Q: Which surface of the target does this nanobody cover?

A: The site consists mostly of beta strands on a DUF4440 domain-containing protein from Sphingobacteriaceae. Structures and binding changes alike are computed by a model, not measured.

Q: Here are the sequences, numbered sequentially rather than by an antibody scheme.

Target: MLSFCYSLGNAKIRQETVSDQRDEILSLSEKKWKWMMDRQIDSLHVLFDENIVSRQPEIRMDKAGQLDAIKNGNIRYKHINILETDIQIVDNISTLLTKVEFNFLGRKESEIKYVTEVYKKSSNDWKLILFQISPV

Starting nanobody: QVQLQESGGGLVQPGGSLRLSCAASGSSFEIIVTGWYRQAPGKQREPVAISIDDDLTGYAEPVKGRFTISRDNAQNKVYLQMNSLKPEDTAVYYCWLVTENPVIFSWGQGTQVTVSS

Backbone model:
Amino acid sequence: MLSFCYSLGNAKIRQETVSDQRDEILSLSEKKWKWMMDRQIDSLHVLFDENIVSRQPEIRMDKAGQLDAIKNGNIRYKHINILETDIQIVDNISTLLTKVEFNFLGRKESEIKYVTEVYKKSSNDWKLILFQISPV
Amino acid sequence: QVQLQESGGGLVQPGGSLRLSCAASGSSFEIIVTGWYRQAPGKQREPVAISIDDDLTGYAEPVKGRFTISRDNAQNKVYLQMNSLKPEDTAVYYCWLVTENPVIFSWGQGTQVTVSS
Repeated sequence: MLSFCYSLGNAKIRQETVSDQRDEILSLSEKKWKWMMDRQIDSLHVLFDENIVSRQPEIRMDKAGQLDAIKNGNIRYKHINILETDIQIVDNISTLLTKVEFNFLGRKESEIKYVTEVYKKSSNDWKLILFQISPV
Repeated sequence: QVQLQESGGGLVQPGGSLRLSCAASGSSFEIIVTGWYRQAPGKQREPVAISIDDDLTGYAEPVKGRFTISRDNAQNKVYLQMNSLKPEDTAVYYCWLVTENPVIFSWGQGTQVTVSS
């Protein structure tokens, strides 16, 4: 996994930056799910890019729409279990693809979905620009 | 289901160009996210380019300015234009994509690109 380009002078810094970005994205996604379950609207507002697109099976929402759905309790997650993770970082864009087992409040059976999260780094912060939950 | 078929690889001299194609076939669908990875012998797979929702593209630093990802949603094709090729670009190139209606995550079989005199 570790790939150093020693001949480029600052290759170690470049490779560590990519590894740091992977850890940062994985941590942000974990925080995002916790914030969504706890309905921490202020934290989600900071994470979401102003032009975020949220796609949930048959509904496309902008930033205000996704925040309102969480704030109003239209979507209530009980537990999230990440089954598979694939992450790709290219330049200042990161794509996180996960297979996730969801448990919703008021339901006995879990649901398995694919989740696509795309982050864009502006200045010093990664912002979520695409959040897509898709059925299997 | 969505099946991916890459084409356009081959042997090319340093400084040359190749255009890779990735044809996606299956029932009606919409491509949302797509990209290219590459893997050289004895090395880990590394990302090359990504295209999101027709508006955003990203490129790995070694290929920035030389490679261009594009797509033709009407034909369900994804392209990678590779210019100013270097021996270091020698690898098997794989396309991948995520669709909507239905949602499918799919990977191609790969196409060999060899840059050699």

How is binding affected by E100D, in CDR3?

A: The starting design has no reliable pose, so its Glu100 contacts are unknown. Predicted binding improves, and this mutant becomes the parent sequence. Asp100 rests against target Arg55 and forms salt bridges with Arg55 and Arg60. The shorter acid may position its charge better.

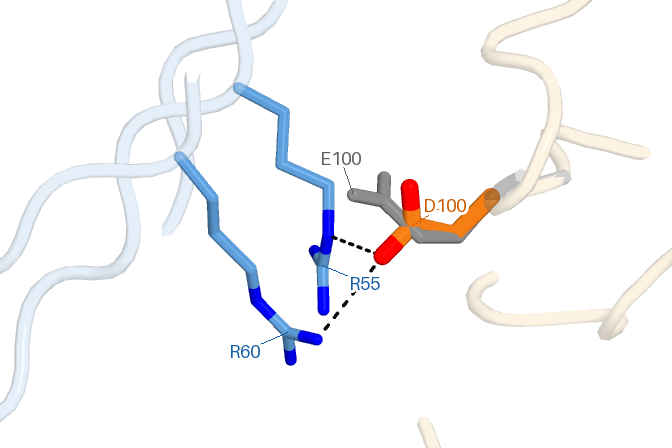
E100D near target Arg55 and Arg60, with the old side chain gray, the new one orange and target residues blue. Throughout, dashed lines are the polar contacts of just the one model drawn; the discussion ignores those that don't recur across predictions.

Q: Ile32 in CDR1 lies against target Arg55. Does I32Y bind less well than the parent sequence?

A: Yes, far less well in the prediction, with no dependable pose. The ring may be too bulky.

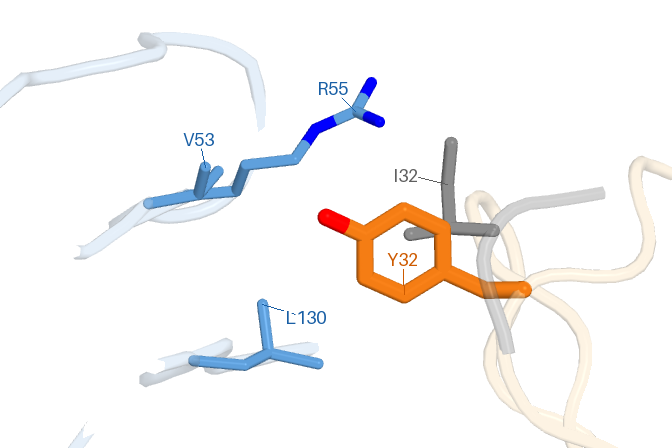
I32Y with target Val53, Arg55 and Leu130.

Q: Is I32D, beside that same arginine, expected to enhance or reduce affinity?

A: It is expected to reduce it greatly, and the pose is uncertain. Despite the nearby positive charge, this position seems to prefer an aliphatic side chain.

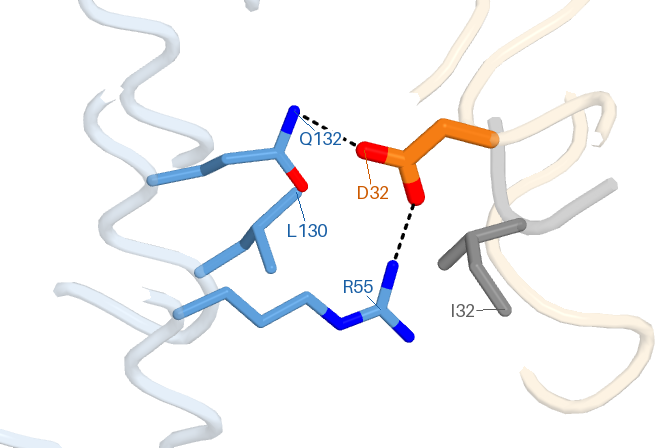
I32D with target Arg55, Leu130 and Gln132.

Q: Ile50 in CDR2 contacts target Val90 and Ile93. Should I50L bind worse than the parent sequence?

A: Yes, it is predicted to bind worse, without a settled pose. Leucine is similarly hydrophobic but branches differently, so shape probably matters.

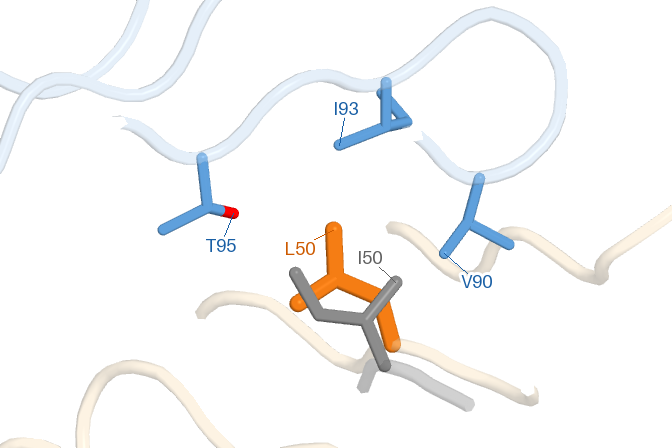
I50L with target Val90, Ile93 and Thr95.

Q: Phe105 in CDR3 sits on target Leu97. Is F105I affinity-enhancing, affinity-reducing or neutral?

A: Strongly enhancing, as modelled, and it joins the parent sequence. Ile105 still meets Leu97, but the pose shifts. Binder Ile32 reaches target Leu130, binder Asp53 pairs with target Arg55, and binder Asp100 trades its Arg55 salt bridge for a backbone hydrogen bond to target Ser134. The smaller side chain may let the whole nanobody seat better.

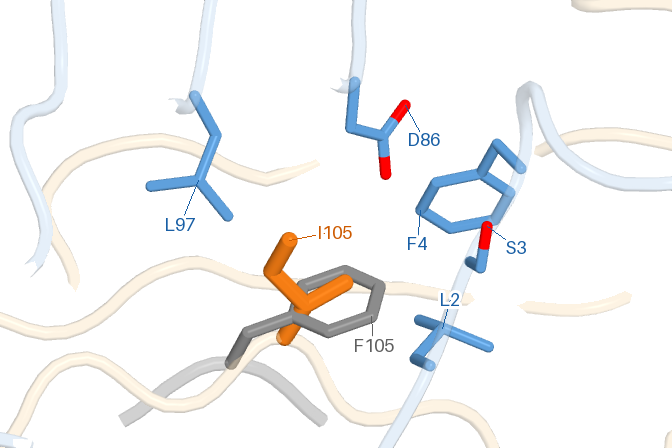
F105I with target Leu2, Ser3, Phe4, Asp86 and Leu97.

Q: How does D53E affect binding, given that CDR2 salt bridge to target Arg55?

A: Hardly at all in the prediction, so Asp53 stays. Glutamate keeps the bridge, suggesting either acid serves. Binder Val98 and Val103 gain contacts with target Leu97 and Gln132 respectively, while binder Asp100 swaps its Ser134 bond back for the Arg55 bridge.

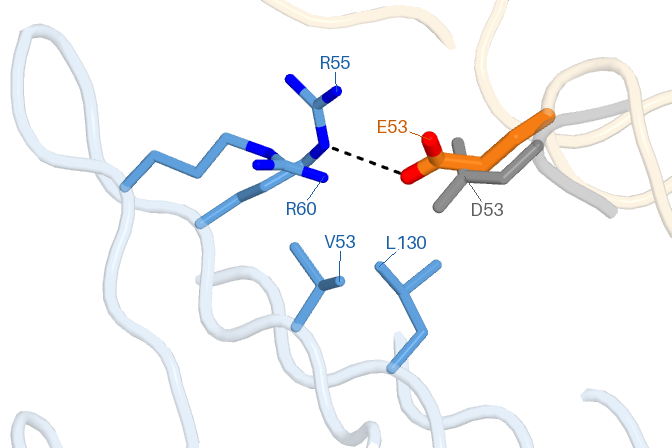
D53E with target Val53, Arg55, Arg60 and Leu130.

Q: Does I50K, replacing the isoleucine on target Val90 and Ile93, bind less well than the parent sequence?

A: Yes, predicted binding falls sharply, and no trustworthy pose emerges. Burying a charge against those hydrophobic residues is probably costly.

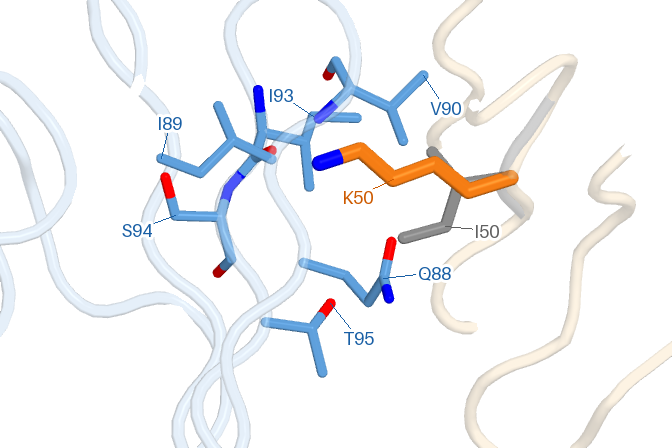
I50K with target residues including Val90, Ile93 and Thr95.

Q: Binder Asp100 makes a backbone hydrogen bond to target Ser134. Is D100L expected to enhance or reduce affinity?

A: A large reduction is expected, with the pose unresolved. A backbone bond alone doesn't explain that, but since glutamate also does worse, a short polar side chain may fit best.

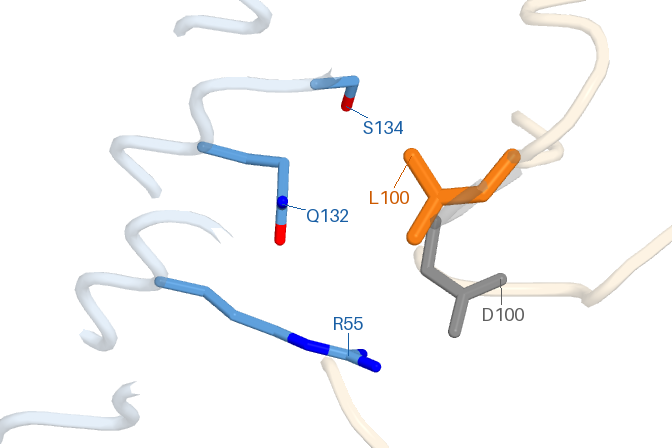
D100L with target Arg55, Gln132 and Ser134.

Q: Leu56 in CDR2 leans on target Ile93 and Lys120. Should L56R bind worse than the parent sequence?

A: Yes, far worse by prediction, and the binder can't be placed reliably. Arginine probably sacrifices hydrophobic packing while repelling the lysine.

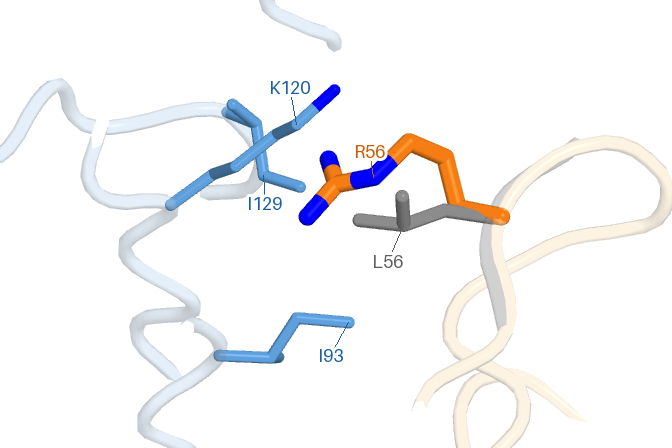
L56R with target Ile93, Lys120 and Ile129.

Q: How would you classify I50Y, again at the contact with target Val90 and Ile93?

A: Strongly affinity-reducing, as computed. The pose moves, putting Tyr50 against target Lys120. Binder Asp53 gains a salt bridge to target Arg60, but binder Ile52 and Leu56 leave target Ile93, and Leu56 also loses Lys120. The ring seems too large for the space isoleucine fills.

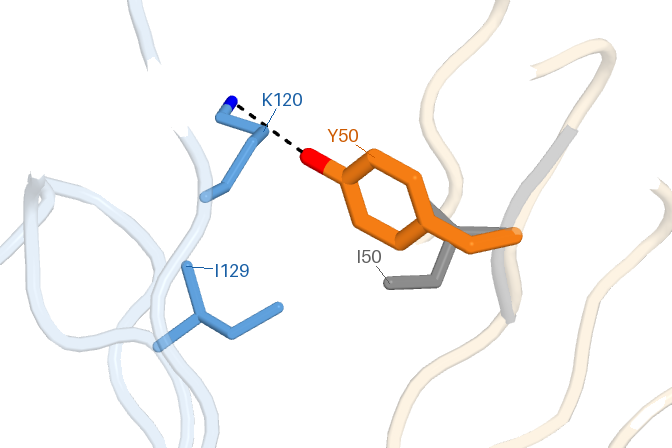
I50Y with target Lys120 and Ile129.

Q: Thr99 in CDR3 has a backbone hydrogen bond to target Gln132. How is binding affected by T99L?

A: It isn't, really, in the model, and Thr99 stays. The bond persists, presumably because it needs no particular side chain.

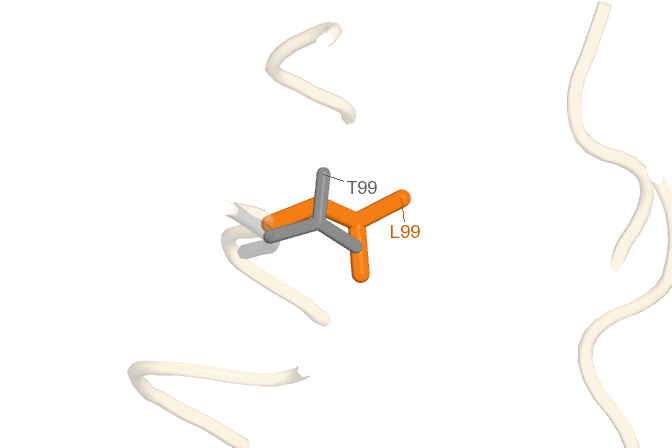
T99L, with no target residue close enough to draw.

Q: Val98 in CDR3 only grazes target Thr116 and Gln132. Does V98Y bind less well than the parent sequence?

A: Yes, its predicted binding is weaker. Tyr98 touches target Asp86 and Leu97, hydrogen-bonding to the aspartate, and the pose shifts. Binder Val33 and Asp100 gain contacts, but binder Ile32 loses target Arg55 and Leu130, and binder Thr99 loses its bond. Accommodating the ring apparently costs more than it returns.

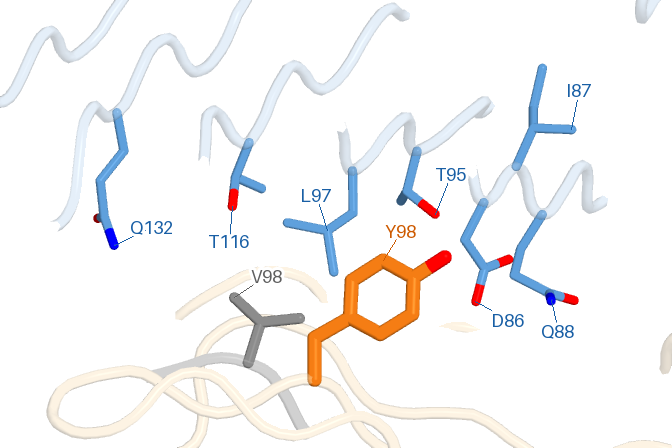
V98Y with target residues including Asp86, Leu97, Thr116 and Gln132.

Q: Gly58 in CDR2 brushes target Val90, Asp91 and Ile93. Is G58D expected to raise or lower affinity?

A: It is expected to lower it greatly. In an altered pose, Asp58 pairs with target Lys120, and binder Asp53 and Asp55 with target Arg60. However, binder Ile50 loses target Val90, and binder Ile52 loses target Ile93 and Val118. Glycine probably permits close packing that salt bridges can't replace.

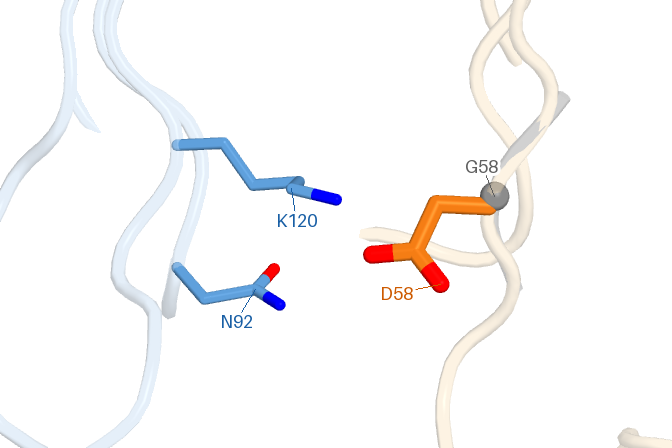
G58D with target Asn92 and Lys120.

Q: Ile104 in CDR3 has no consistent target contact. Should I104R bind worse than the parent sequence?

A: Yes, much worse, according to the prediction. Arg104 finds no steady partner either, yet binder Asp53 loses its bridge to target Arg55, and binder Asp100 its bond to target Ser134. Direct contacts don't explain this; the loop's shape may change.

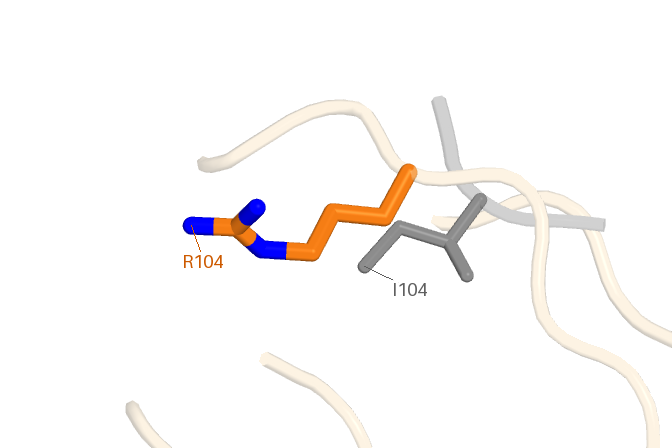
I104R, with no target residue near enough to show.

Q: Val103 in CDR3 touches target Tyr114 and Ser134. Is V103R enhancing, reducing or neutral?

A: It is predicted to enhance affinity, and enters the parent sequence. Arg103 keeps the Tyr114 contact and hydrogen-bonds to target Thr116 and the backbone of target Val115. Binder Val98 gains target Leu97, though binder Asp100 loses its backbone bond. Arginine's long stem likely preserves packing while its tip reaches polar partners.

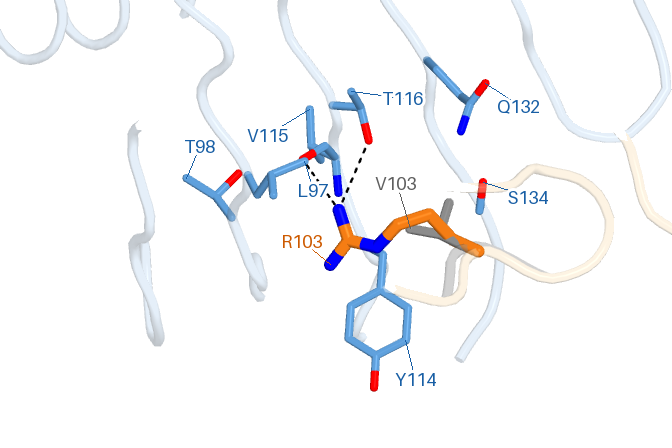
V103R with target residues including Tyr114, Val115 and Thr116.

Q: Glu30 in CDR1 forms a salt bridge with target Arg55. How is binding affected by E30D?

A: Negatively, in the prediction, so Glu30 stays. Asp30 holds no steady contact, probably because it is too short. Binder Ile32 also loses target Leu130, and binder Tyr59 its backbone hydrogen bond to target Asp91.

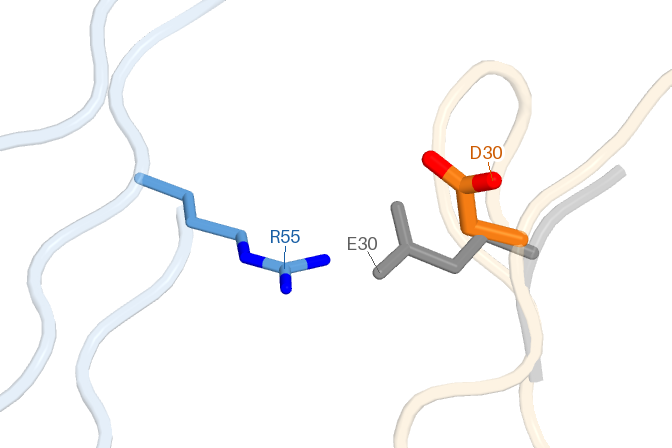
E30D with target Arg55.

Q: Which design comes out best?

A: E100D+F105I+V103R, which has a confidently modelled interface and is predicted to bind far better than the start.

Its sequence: QVQLQESGGGLVQPGGSLRLSCAASGSSFEIIVTGWYRQAPGKQREPVAISIDDDLTGYAEPVKGRFTISRDNAQNKVYLQMNSLKPEDTAVYYCWLVTDNPRIISWGQGTQVTVSS

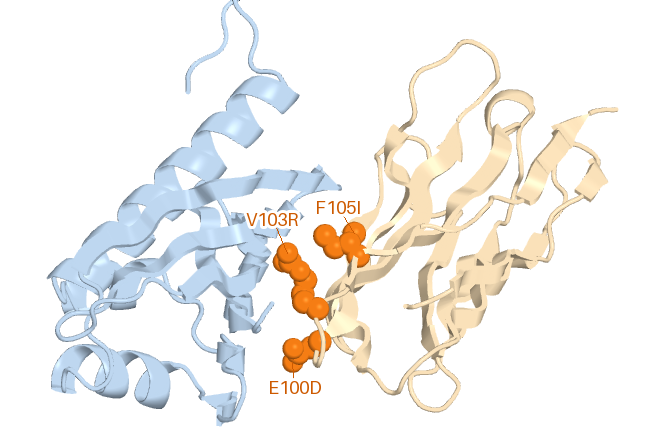
The final complex, with the target pale blue, the binder pale orange and the E100D+F105I+V103R side chains as orange spheres.

Q: What does this target want from a binder?

A: The predictions favor closely fitted aliphatic side chains: binder Ile50, Ile52 and Leu56 around target Ile93, binder Val98 and Ile105 on target Leu97, and binder Ile32 against target Arg55 and Leu130.

Around that packing, they favor acids that reach target Arg55, meaning glutamate at binder position 30 and either acid at 53. In CDR3, they favor Asp100, which ends up against target Gln132 and hydrogen-bonded to Ser134, and Arg103 along target Tyr114 to Thr116.

They argue against aromatic bulk at binder positions 32, 50, 98 and 105, aspartate at 32 or 58, positive charge at 50, 56 or 104, and leucine at 50 or 100. New salt bridges appear to be a poor trade when they displace hydrophobic packing.